# Varying a minibinder against the vlms carrier domain

The target was the carrier domain of the nonribosomal peptide synthetase vlms from Lecanicillium sp.

Target sequence: APISATEAVFCELWSQCIQQLDKPVSRTDNFFDLGGDSVTAMQLVQQLAKRGMRLATIDIFNNPVLHAMAACVSDVS

Starting binder: SNMTPAELDREIARLQRILARMVDEITREYLRAGGEGSAVRLARVIAKHPWDGDGLNHWIMRLKAERAQ

Backbone model:
């Protein structure tokens, strides 16, 4: 399936939060398989908030695959 | 593992509830410390907390992989 605009933002932010990635992040990647952890998860939540997007930290742990995680996001009003 | 699918589902759910509590605790401690985006500040919060949620998360991932077989 084509990547959504929200998913594209997630690919970019995962790449910024997870150190030492050597390839582009895809919509089927798992945050923790790529080296994400609790520190980078909280950083991701903060970076999303700067873009007006809300994601609960627990949703990262329960939905670690990129497209599923992106589906949990909501707009900050 | 020797768990049935039903036993795996129950254990995963139990561990996820524990993880949710731990994530909530560390998030509250992070916000109390200022809630900054700085990796240094976040690392200080985690270092002071007796939380091993990353290890628990890894174990849950292994159980989910087994369940999917």
């Amino acid at each position: 399936a084509p990547i959504s605009a929200t998913e594209a933002v997630f690919c970019e932010l995962w790449s910024q939060c997870i150190q030492q990635l050597d390839k582009p992040v895809s919509r089927t990647d798992n945050f923790f398989d790529l080296g994400g952890d609790s520190v980078t998860a909280m950083q991701l939540v903060q970076q999303l908030a700067k873009r007006g997007m809300r994601l609960a930290t627990i949703d990262i742990f329960n939905n670690p695959v990129l497209h599923a995680m992106a589906a949990c996001v909501s707009d900050v009003s | 593992s020797n768990m049935t699918p039903a036993e795996l589902d129950r254990e995963i759910a139990r561990l996820q509830r524990i993880l949710a509590r731990m994530v909530d605790e560390i998030t509250r401690e992070y916000l109390r410390a200022g809630g900054e985006g700085s990796a240094v500040r976040l690392a200080r919060v985690i270092a002071k907390h007796p939380w091993d949620g990353d290890g628990l998360n890894h174990w849950i991932m292994r159980l989910k992989a087994e369940r999917a077989q």

All structures and changes in binding described here were computed, not measured.

## 1. Y30F

Y30F had essentially no predicted effect, and the starting design remained the running best. In the binder's first helix, Y30 lay against target M42 and Q46 and hydrogen-bonded to Q46. Phenylalanine kept the packing without the bond, suggesting that the hydroxyl contributed little.

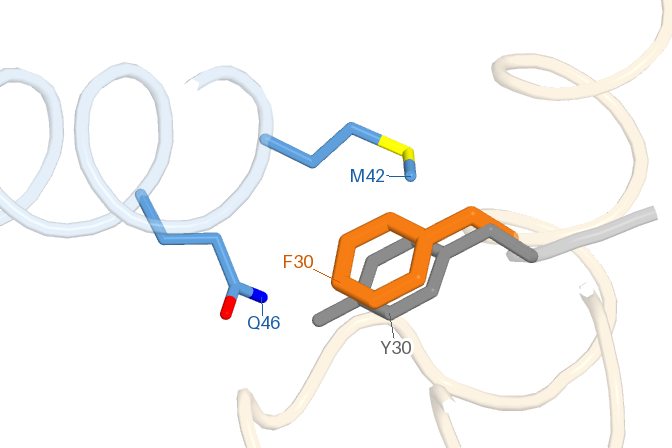
Y30F beside M42 and Q46, with the old side chain gray, the new one orange and target residues blue. Only one of the repeated predictions is pictured each time, with dashes for its possible hydrogen bonds; the description keeps to bonds found in a majority of the models.

## 2. A20F

With A20F, the modelled interface deteriorated sharply. This first-helix alanine had rested against target I58, and the variant could not be placed reliably. There was probably too little room for a ring.

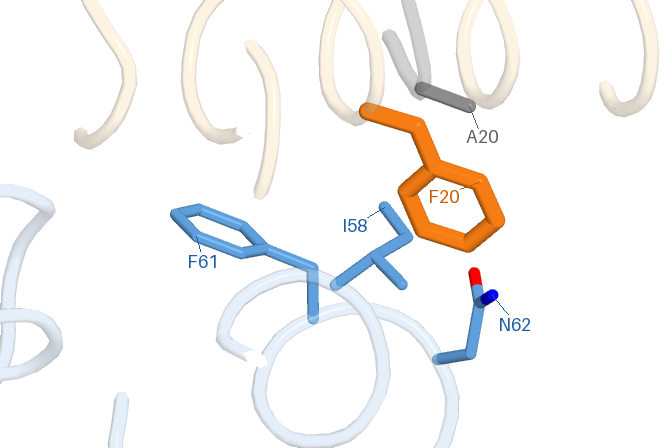
A20F laid onto the earlier pose, with target I58, F61 and N62.

## 3. T27E

The predicted effect of T27E was positive, making this variant the running best. Threonine, in the first helix, had only grazed target T57. Glutamate hydrogen-bonded to it and packed against target M42, although binder Y30 lost its M42 contact. The longer side chain plausibly brought an acceptor within reach of the target's hydroxyl while its methylenes covered the methionine.

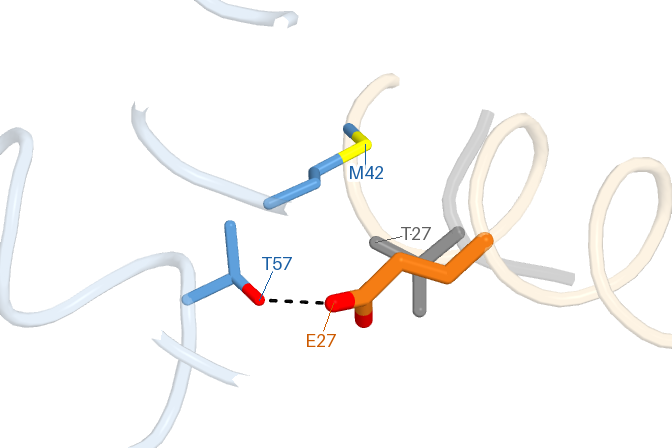
T27E with target M42 and T57.

## 4. N57I

N57I had a strongly negative predicted effect. The asparagine, in the binder's second helix, had sat against target F32 and F61; with isoleucine, no dependable binding mode emerged. Despite those aromatic neighbours, a branched hydrophobic side chain apparently fitted poorly.

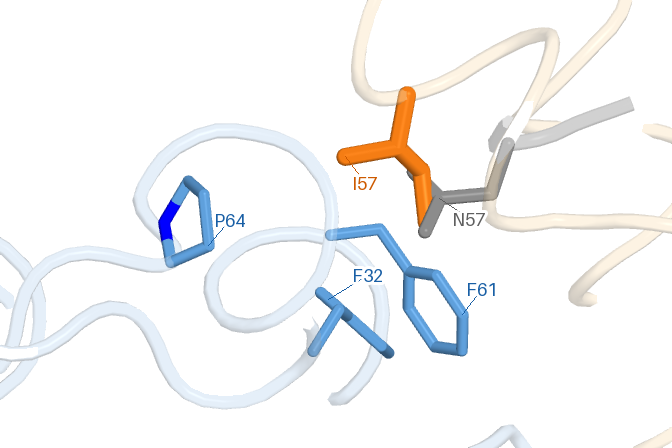
N57I with target F32, F61 and P64.

## 5. Y30Q/N57F

Combining Y30Q and N57F made the modelled interface deteriorate severely. Binder Y30 had engaged target Q46, and N57 the target's F32 and F61, but the variant's placement was uncertain. The previous result cast suspicion on position 57, though neither mutation was tested alone.

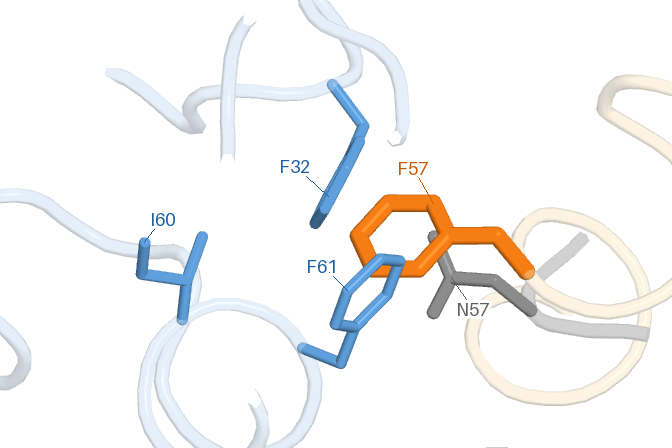
N57F laid onto the earlier pose, with target F32, I60 and F61.

## 6. I26F

I26F was about neutral in the prediction, so the running best stood. Either side chain reached target M42 from the first helix. Meanwhile, binder L42 lost contact with target M42, and binder I46 with target V39, so the ring may merely have traded one contact for another.

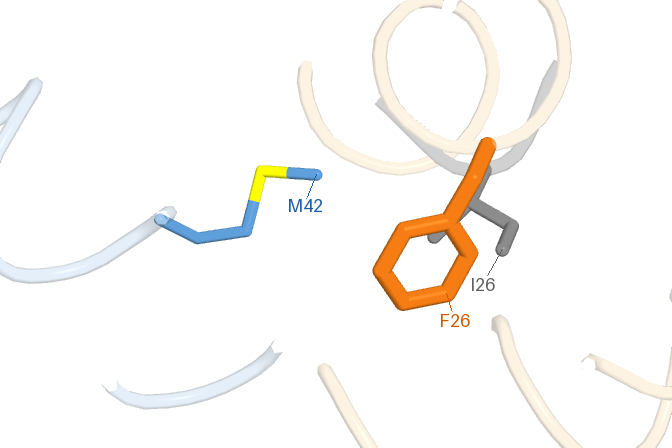
I26F with target M42.

## 7. G53V

G53V improved the modelled interface and joined T27E in the running best. Glycine had made no lasting contact from the second helix, whereas valine packed against target F61, and binder Q16 also came against target N62. The likely benefit was added hydrophobic cover for the phenyl ring.

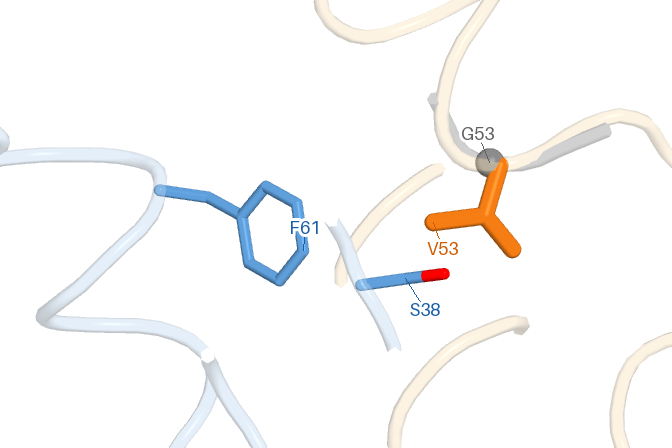
G53V with target S38 and F61.

## 8. M61Q

M61Q made little predicted difference and was not kept. The second-helix methionine had leaned on target F32, while glutamine only brushed target N30, F61 and P64. That methionine contact seemed dispensable.

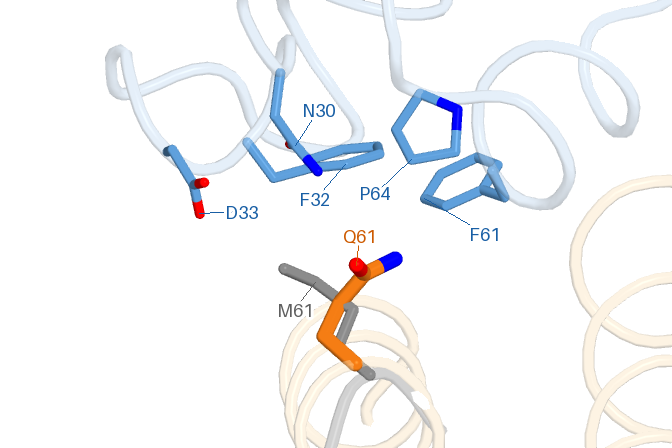
M61Q with target N30, F32, D33, F61 and P64.

## 9. V53S

For V53S, the predicted effect was strongly negative. Serine gave up the packing on target F61 and scarcely reached target S38. Binder D54 stopped packing against S38, and target N62 lost its contact with binder Q16 and its backbone hydrogen bond with binder K64. This supported the idea that a nonpolar side chain at 53 helped seat the surrounding interface.

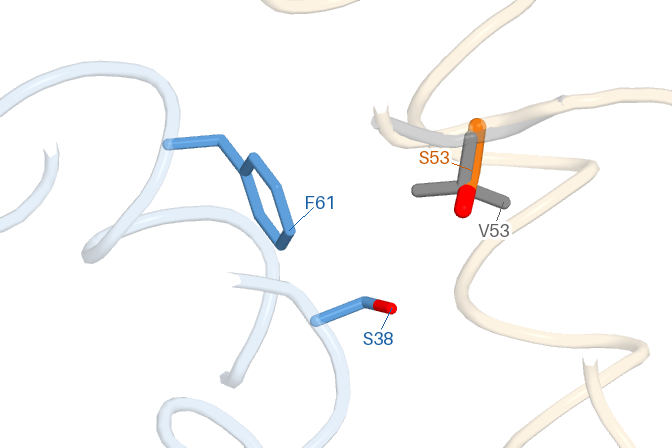
V53S with target S38 and F61.

## 10. W51P

W51P left the modelled interface about as good as before and was not carried forward. Binder W51, in the second helix, had touched target S38 at the start but by now had no persistent contact, and neither did proline. That may explain the tolerance, although binder Q16 slipped off target N62.

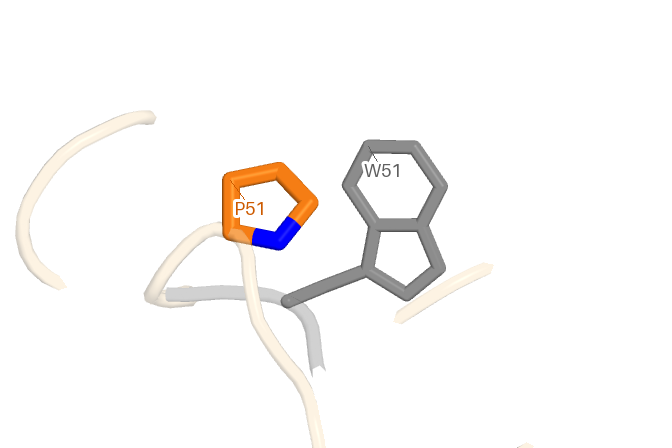
W51P, with no target residue close enough to draw.

## 11. D54Y

The mutation D54Y caused a large deterioration in the modelled interface. Although near the like charge of target D37, this second-helix aspartate had packed against target S38 and hydrogen-bonded to its backbone and side chain. The variant had no trustworthy pose, probably because tyrosine could not reproduce the compact carboxylate's bonding.

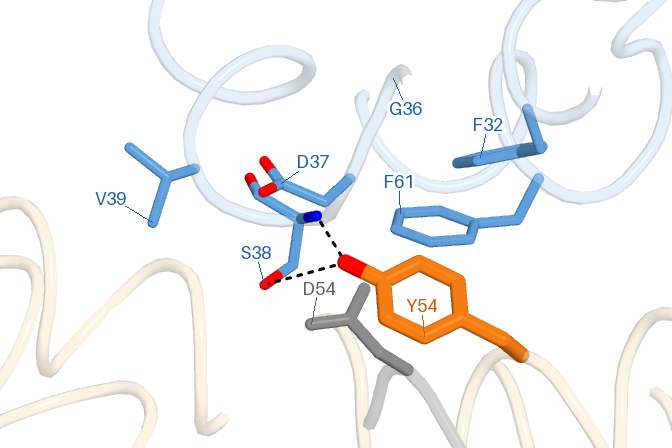
D54Y with target F32, G36, D37, S38, V39 and F61.

## 12. R41A/W59R

R41A/W59R had no appreciable predicted effect, leaving the running best unchanged. Neither second-helix position engaged the target consistently, before or after mutation.

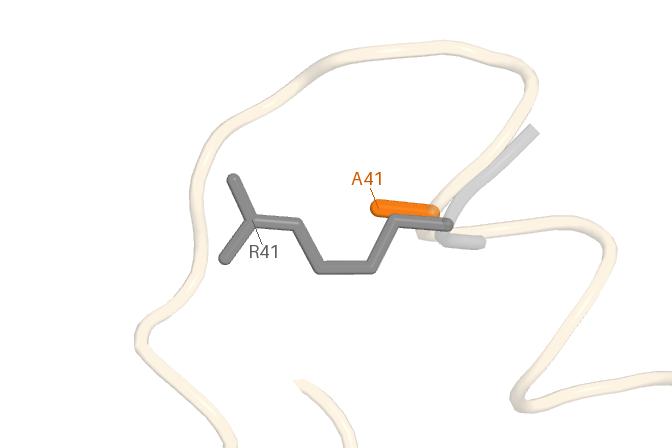
R41A, with no target residue near enough to show.

## 13. A39L/D54H

The predicted effect of A39L/D54H was markedly negative. In the second helix, binder A39 had skimmed target V39 and Q43 while D54 held target S38, and the variant found no convincing placement. Losing the aspartate was a plausible cause, but crowding by leucine could not be excluded.

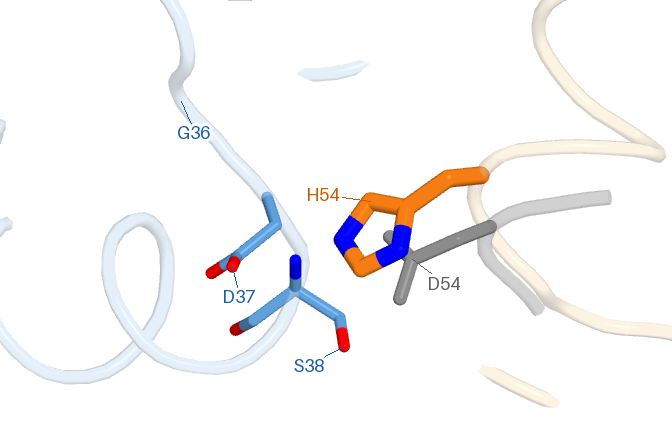
D54H with target G36, D37 and S38.

## 14. L19Y/V23M

With L19Y/V23M, the modelled interface deteriorated badly. From the first helix, L19 had covered target I58 and F61, and V23 target T57 and F61. The new complex was too uncertain to interpret; either larger side chain, or both, may have overfilled this patch.

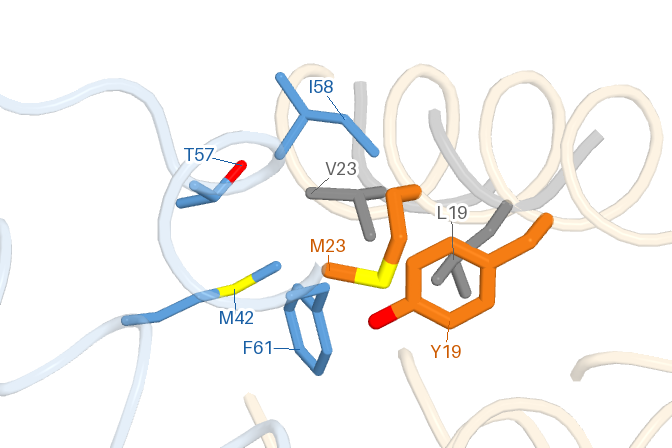
L19Y/V23M with target M42, T57, I58 and F61.

## 15. I26F/P50K

I26F/P50K improved the modelled interface greatly, and both mutations entered the running best. Where proline had offered no stable contact from the second helix, lysine lay along target D37 and V39 and formed a salt bridge with D37. Binder F26 kept target M42 and added S38. Binder Y30 regained target M42 and L31 reached target Q46, while binder Q16, L42 and I46 lost packing on target N62, M42 and S38, respectively.

Since I26F alone had been neutral, the lysine's complementary charge was the likelier source of the gain. That test preceded G53V, however, so the ring may have contributed here.

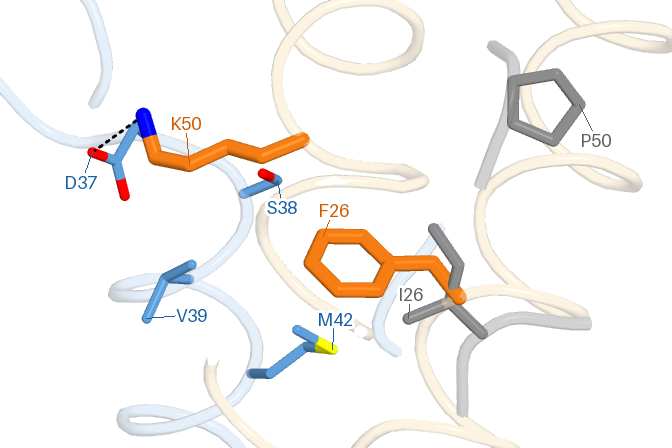
I26F/P50K with target D37, S38, V39 and M42.

## 16. L31N/G34L

L31N/G34L, in the first helix, was roughly neutral in the model and was not retained. Asparagine replaced leucine's packing against target Q46 with a hydrogen bond, and the new L34 made only glancing contact with Q46. That glutamine seemed to accept polar and nonpolar partners alike.

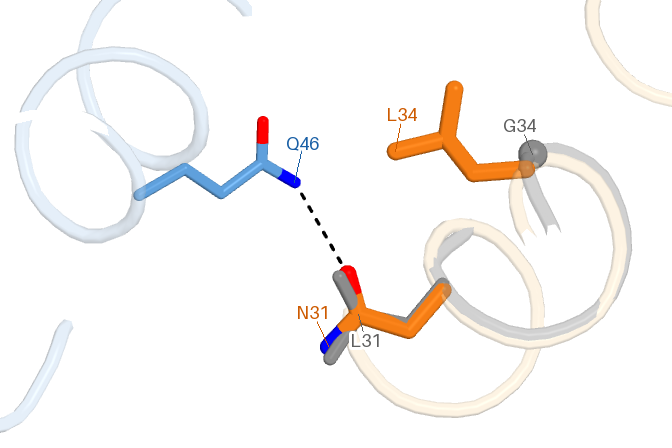
L31N/G34L with target Q46.

## 17. N57S

N57S had a negligible predicted effect, so asparagine stayed. Serine still met target F61 but not F32, and binder K64 gained a hydrogen bond to the backbone of target N62. Set beside the isoleucine and phenylalanine variants, this suggested a preference for small polar residues.

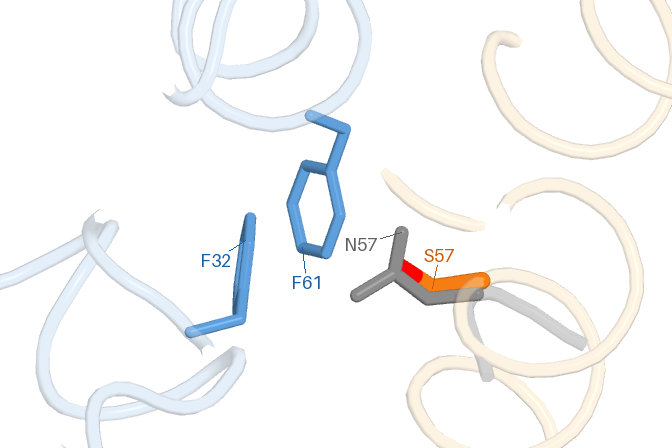
N57S with target F32 and F61.

## 18. V23I/D54L

V23I/D54L had a heavily negative predicted effect. Binder I23 added target I58 to its contacts, but L54 lost the hydrogen bonds to target S38. Binder L31, K50 and N57 also came away from target Q46, V39 and F32, respectively, though binder Q16 and K64 gained contacts with target N62. The mutations were not separated, but loss of the S38 bonds would fit the other replacements of D54.

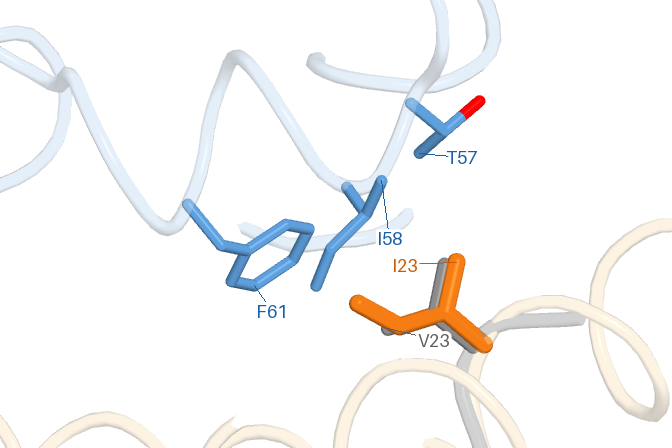
V23I with target T57, I58 and F61.

## The best design and what the target favored

The best design carried I26F/T27E/P50K/G53V, and its confidently modelled interface was much improved over the start.

Final binder: SNMTPAELDREIARLQRILARMVDEFEREYLRAGGEGSAVRLARVIAKHKWDVDGLNHWIMRLKAERAQ

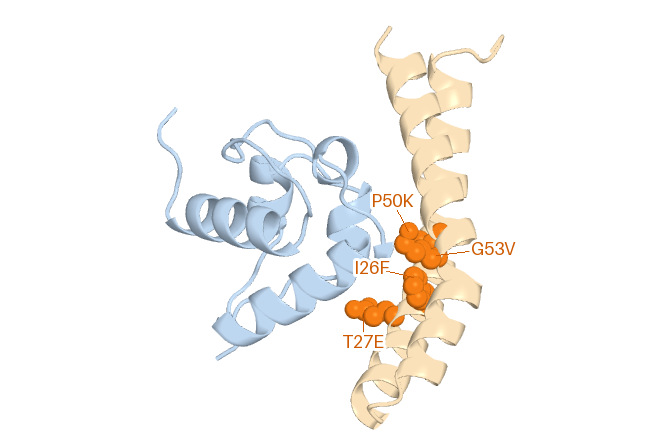
The final complex, with the target pale blue, the binder pale orange and side chains that differ from the start as orange spheres.

The predictions favored compact hydrophobic cover for target I58 and F61, supplied by binder L19, A20, V23 and V53. Around it they favored well-placed polar groups: aspartate at binder position 54 bonding to target S38, glutamate at 27 reaching target T57 and, probably, lysine at 50 pairing with target D37. Binder positions 26 and 30 covered target M42, and each tolerated another large hydrophobic side chain. Positions 31, 34, 41, 51, 59 and 61 accepted the replacements tried.

The models argued against a bulky residue at binder position 20, enlarging 19 and 23 together, glycine or serine at 53, and hydrophobic bulk at 57, where asparagine or serine suited. They also disfavored every variant that gave up D54, despite the negative charge on the target beside it.